Side-chain choices in a minibinder against a pentapeptide repeat protein

An asparagine on a target loop stood out in this site, meeting one binder helix through its backbone and another through hydrogen bonding and packing. The target was a pentapeptide repeat-containing protein from Pseudomonadota, possibly a single domain of it, and the binder was a helical miniprotein of 66 residues. All structures and binding outcomes described here were computed, not measured.

Target sequence: MISLCFETGECRVFDQDNLPGANLDGLSLHRAQFDGLDARATTFIGSDLRNASFIEADLTAADMRGATLANALFNGARLRNVDLSRALAASADFSGADLRAANLAEADIGGAVFKGSNLCGADLRARRIEKAEFQLAMFNDSTRWPAGFDPVAQGAVRQSDDSAFEVPSEEIL

Starting binder sequence: MTRAERKERRKQAYFLGRKIKIAEAILHPEDANFEPDADTRAEVAPEERSPEGIERLKRERDELLR

Modelled complex:
């Protein structure tokens, strides 16, 4: 059994043994709080996570395909190898997140913030990328961008294939 | 300030940032990146949806990040 709390102060119990590797697909998780939790390999396929918080959560290899993530907070989250393809992530905040090798193909990222994030190896062939913010986001030659998008012109910083994450997000502010 | 206190203040600032984005989408729908539904609009008090209310939220956020 796992317990998830919401911004209302309410906590709900789910019939899952542990959060890592749990199946939380197709659930109503509006404003759920995952801050600092270990959610590695957890699935959220098609779940409603609008306004949810994943601040500093570990979502390594989580599956969030088609999730609704408008305004969700991912500040400082570990999102390596996460699958966010086709997610609706308008205005989501990924500032300082580790998105190495994340899949954001066909996600809606209009208004999303990647300030200071690590995008090395990520697939950023996403929708409405021209409305997203990339100041000090890090990328490398393995990062995929939509045709015609110039990440350097948008303030992103090219890295070597060594995906060092050396600049704390605090220095961006 | 301790590391734990600084972490909590940053977390609260991130939540305010989210609220600010919702309030801005309500006030300026022509520039919004998403359309808030009723549940999302309810997260922002009526007085927080004005230019003055949004500025107060921004000052509060900036104070937390000081």
């Amino acid at each position: 059994m796992i317990s998830l709390c919401f911004e209302t102060g309410e906590c709900r119990v789910f019939d899952q043994d542990n959060l890592p590797g749990a199946n939380l697909d197709g659930l109503s998780l509006h404003r759920a709080q995952f801050d600092g939790l270990d959610a590695r390999a957890t699935t959220f396929i098609g779940s409603d996570l609008r306004n949810a918080s994943f601040i500093e959560a570990d979502l390594t290899a989580a599956d969030m395909r088609g999730a609704t993530l408008a305004n969700a907070l991912f500040n400082g989250a570990r999102l390596r190898n996460v699958d966010l393809s086709r997610a609706l992530a308008a205005s989501a905040d990924f500032s300082g997140a580790d998105l190495r090798a994340a899949n954001l193909a066909e996600a809606d990222i209009g208004g999303a913030v990647f300030k200071g994030s690590n995008l090395c190896g990520a697939d950023l062939r996403a929708r409405r990328i021209e409305k997203a913010e990339f100041q000090l986001a890090m990328f490398n030659d393995s990062t995929r961008w939509p045709a015609g998008f110039d990440p350097v012109a948008q303030g992103a910083v090219r890295q070597s294939d060594d995906s060092a994450f050396e600049v704390p997000s605090e220095e961006i502010l | 300030m301790t590391r734990a206190e600084r972490k909590e203040r940053r977390k609260q600032a991130y939540f305010l940032g989210r609220k600010i984005k919702i309030a801005e989408a309500i006030l300026h729908p022509e520039d919004a990146n998403f359309e808030p539904d009723a549940d999302t609009r309810a997260e922002v008090a009526p007085e927080e949806r004005s230019p003055e209310g949004i500025e107060r939220l921004k000052r509060e956020r900036d104070e937390l990040l000081r």

Each variant was made from, and compared with, the best design so far, called the incumbent. The first, R18T in binder helix 1, was predicted to be very harmful. R18 had formed a salt bridge with target E7, hydrogen-bonded to the backbone of that asparagine, N51, and lain against target N51, N71 and L73. The variant could not be placed reliably on the target. Threonine is short and uncharged, and probably could not span these partners.

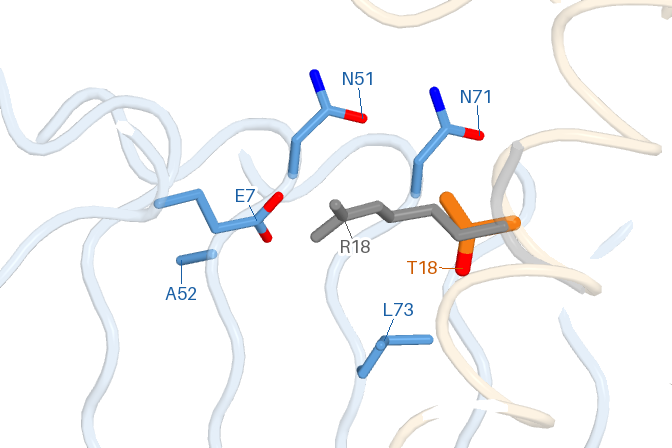
R18T overlaid on the incumbent's pose near target E7, N51, N71 and L73, with the old side chain gray, the new one orange and target residues blue. In every panel, a dashed line is a polar contact in that particular model; a bond that most other predictions lack is treated as absent in the text.

K11A, also in helix 1, sharply reduced predicted binding. The lysine had rested against target D35 and I55 and paired its charge with D35. Alanine offers neither that reach nor that charge, which may explain why no dependable complex emerged.

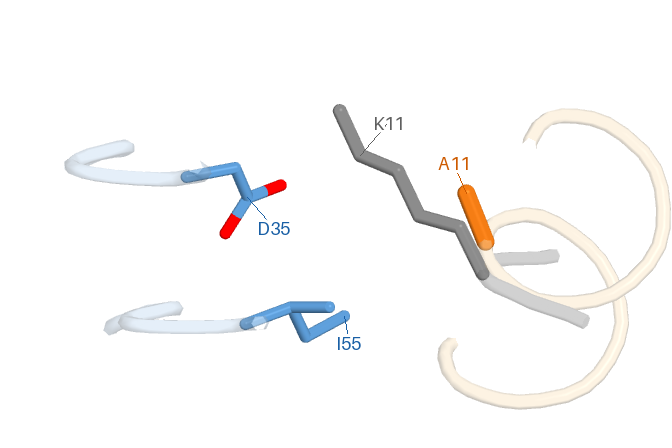
K11A overlaid on the incumbent's pose, beside target D35 and I55.

The predicted effect of K21F was strongly negative. From farther along helix 1, K21 had donated a hydrogen bond to the backbone of target S91. A phenyl ring cannot do so, and its bulk may have fitted poorly, although the variant's placement was too uncertain to tell.

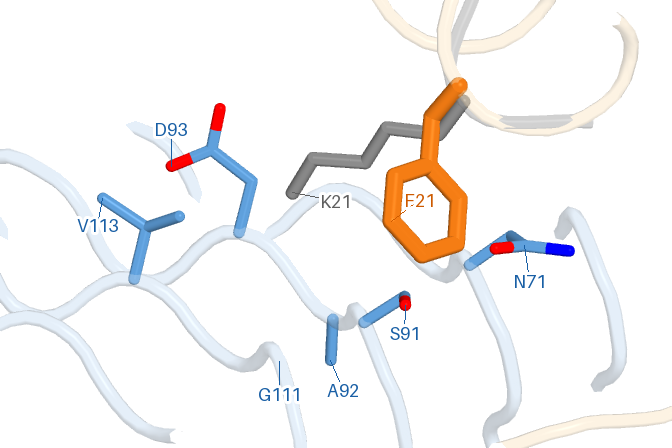
K21F overlaid on the incumbent's pose, near target S91, A92 and G111.

Y14N was predicted to be highly harmful. This helix 1 tyrosine had covered target I55 and N75, and the variant had no convincing binding mode. A small polar amide may be a poor neighbor for the hydrocarbon side chain of I55.

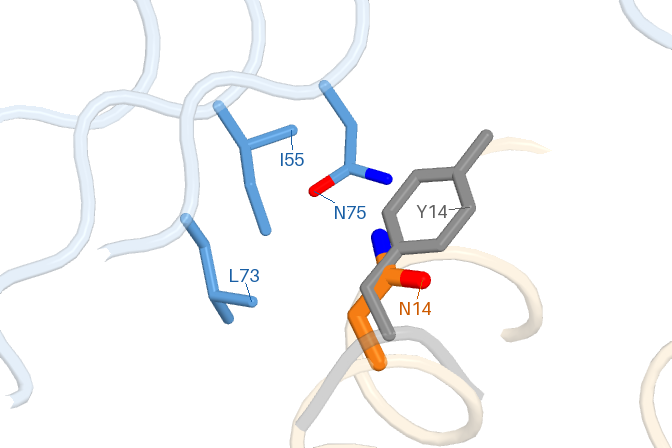
Y14N overlaid on the incumbent's pose, with target I55, L73 and N75.

With N33H, in a binder loop, predicted binding fell steeply. N33 had nestled against target G110 and G111 while its backbone hydrogen-bonded to target R128. Glycines allow a close approach, so the larger ring may have lacked room, but there was no trustworthy structure to confirm this.

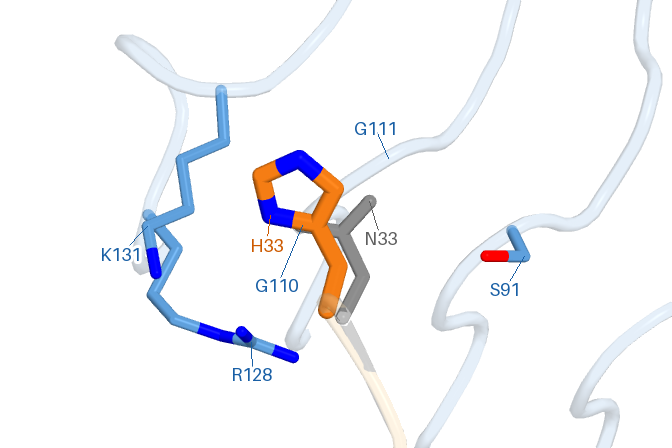
N33H overlaid on the incumbent's pose, near target G110, G111 and R128.

R18H had a large negative predicted effect. Like threonine, histidine left the binder without a well-defined position. It is shorter than arginine and mostly neutral, so both results suggested that engaging target E7 and the N51 backbone together called for a long, positively charged side chain.

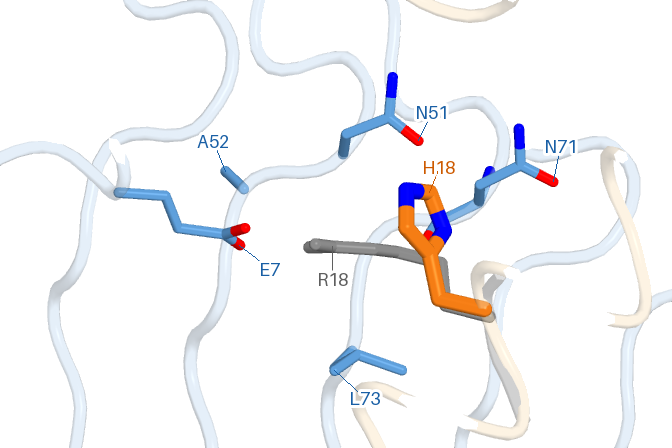
R18H overlaid on the incumbent's pose, among target E7, N51, N71 and L73.

E43M, in binder helix 2, was predicted to be helpful, and this variant became the incumbent. The glutamate had lain against target R31 and N51, making a salt bridge with the former and a hydrogen bond with the latter. Methionine kept the packing and gave up the polar bonds. Those bonds may not have repaid the cost of stripping water from a carboxylate, a cost that a flexible nonpolar chain avoids.

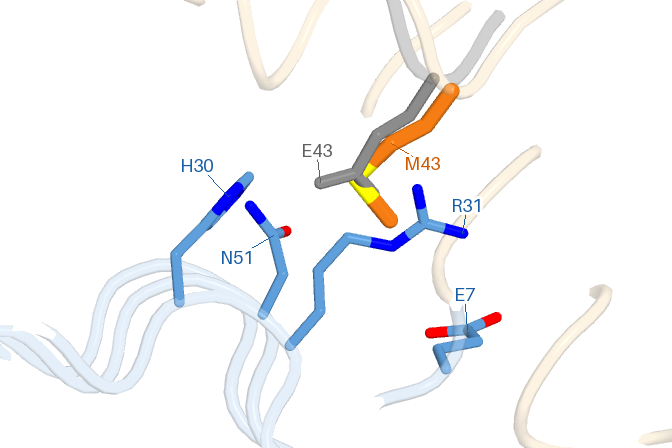
E43M with target R31 and N51.

Predicted binding was greatly reduced by D39N, also in helix 2. D39 had only grazed target H30 and R50, and the variant gave no reliable complex. Losing a negative charge near R50 may have mattered, but such light contacts did not explain so large a change.

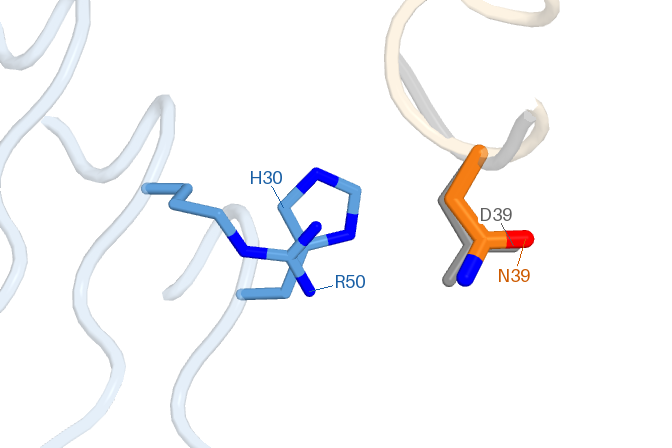
D39N overlaid on the incumbent's pose, beside target H30 and R50.

At the next position, T40H was predicted to be very harmful. The threonine had hydrogen-bonded to target N51, and with histidine the docking became uncertain. Histidine can form hydrogen bonds too, but its polar atoms lie farther from the backbone, and it plausibly could not match the compact hydroxyl's geometry.

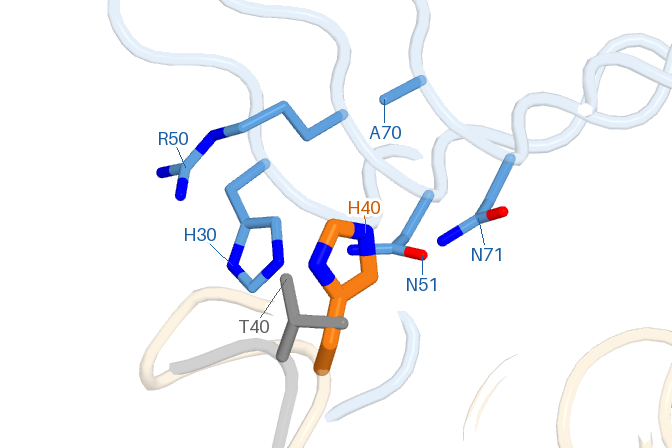
T40H overlaid on the incumbent's pose, near target R50, N51 and N71.

N33H was tried again, now alongside M43, and its predicted effect remained strongly negative. Once more, no credible arrangement replaced the asparagine's fit against target G110, G111 and R128, which pointed to a local problem in the binder loop.

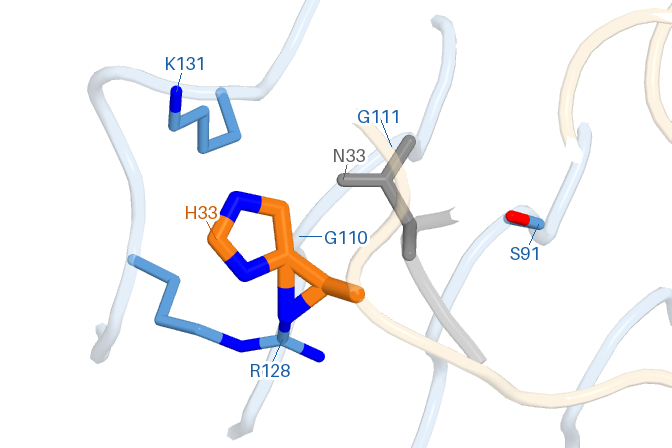
N33H with target G110, G111 and R128.

F15Y, in helix 1, improved predicted binding and was carried forward with M43. The ring still lay against target E7, S53, I55 and L73, while the tyrosine added hydrogen bonds to target Q33, D35 and S53. The likely benefit was that a hydroxyl satisfied polar groups at the rim of the patch without sacrificing any packing.

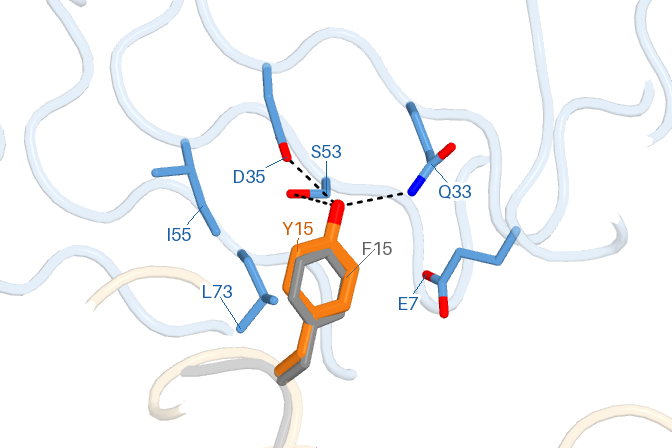
F15Y among target E7, Q33, D35, S53, I55 and L73.

The predicted effect of Y14A was positive, and it joined M43 and Y15 in the incumbent. Where tyrosine had leaned on target I55 and N75, alanine only brushed these and L73. Elsewhere, binder K7 gained packing against target E56, and binder D39 lost a salt bridge with target R50. These changes did not readily explain the improvement. Set beside Y14N, the result suggested that the ring was dispensable and that alanine, nonpolar and favorable in helices, suited the position better than asparagine. However, the two edits were made in different backgrounds.

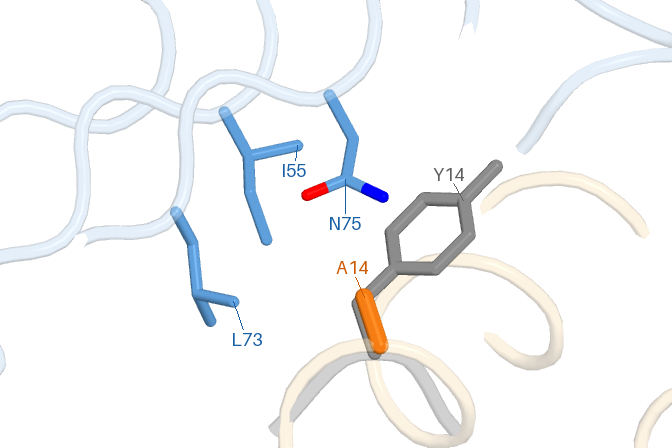
Y14A beside target I55, L73 and N75.

R10A was predicted to be harmless but no better, so the incumbent stayed. This helix 1 arginine had touched target E170 and hydrogen-bonded to its backbone, whereas alanine made no lasting contact. That interaction apparently contributed little.

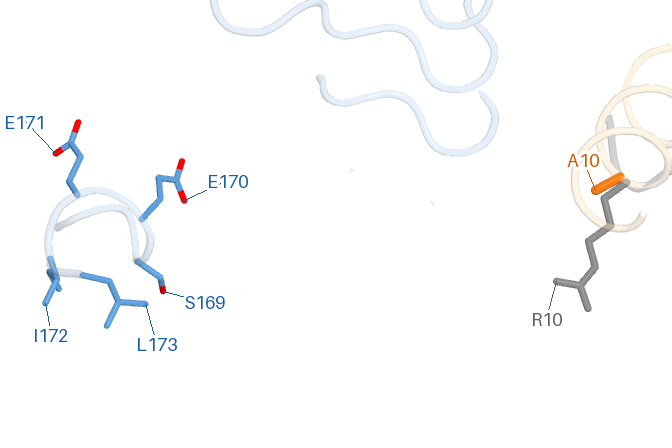
R10A near target S169, E170 and E171.

K7Y left predicted binding essentially unchanged and was not kept. Tyrosine preserved this helix 1 position's packing against target E56 but lost the salt bridge. Water competes well for charged groups, so the ion pair may have been worth little, or the ring may have compensated for it.

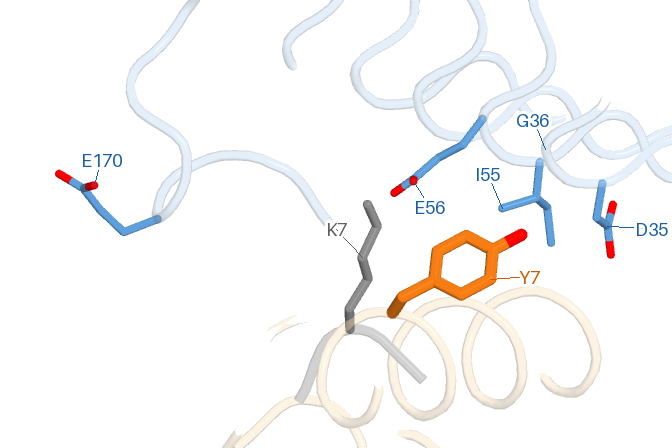
K7Y with target E56 and nearby D35 and I55.

F34H, in the binder loop, had a roughly neutral predicted effect, and F34 was retained. Phenylalanine had sat against target N71 and S91; histidine instead met target A70 and A90 and hydrogen-bonded to N71. Binder I22 also gained contact with target N71, while binder D39 settled against target H30 and formed a salt bridge with target R50. Gains and losses seemingly balanced.

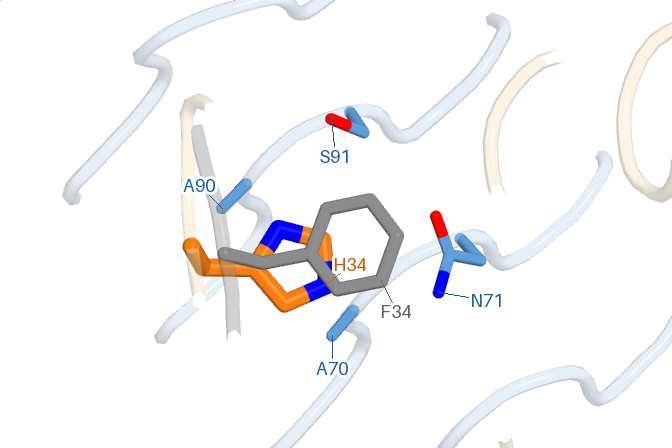
F34H among target A70, N71, A90 and S91.

Predicted binding was about the same after L65W, in binder helix 3, and the incumbent stood. Leucine had scarcely reached target L173, and tryptophan found no consistent partner. The position was probably too peripheral for extra bulk to matter.

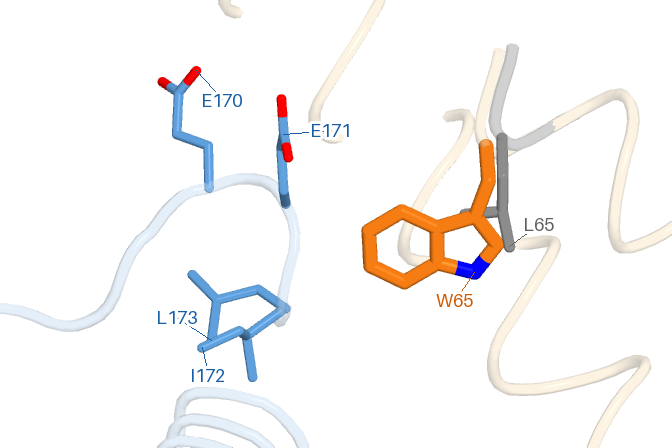
L65W near target I172 and L173.

The best design overall combined E43M, F15Y and Y14A. Its predicted binding was greatly improved over the start, and its interface was modelled with confidence.

Final binder sequence: MTRAERKERRKQAAYLGRKIKIAEAILHPEDANFEPDADTRAMVAPEERSPEGIERLKRERDELLR

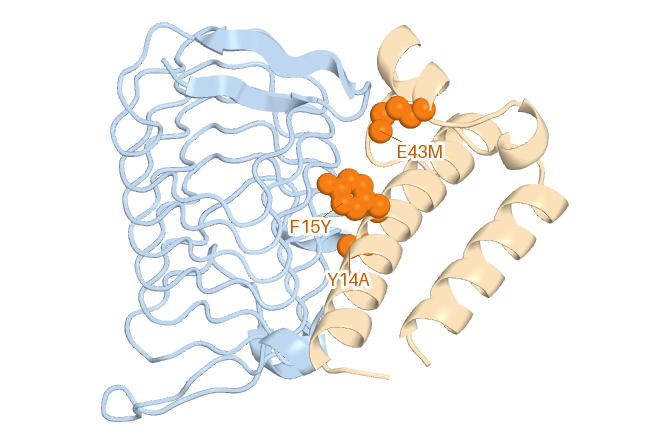
The final complex, with the target pale blue, the binder pale orange and the side chains changed by Y14A, F15Y and E43M as orange spheres.

Taken together, the predictions favored a binder whose helix 1 presented a long, cationic R18 to target E7 and the N51 backbone, a lysine at position 21 to the target S91 backbone, and a tyrosine at position 15 to both the nonpolar I55 and L73 and the polar Q33, D35 and S53 of the target. They also favored lysine over alanine at binder position 11, although in the final model it retained only its packing against target I55. Alanine suited binder position 14, and methionine suited position 43, against target R31 and N51. Compact polar residues were preferred at binder N33 and T40, as was the acid at D39, while positions 7, 10, 34 and 65 tolerated the substitutions tried. The changes to avoid, by these predictions, were shortening binder K11 or R18, placing rings at 21, 33 or 40, and putting asparagine at 14 or 39.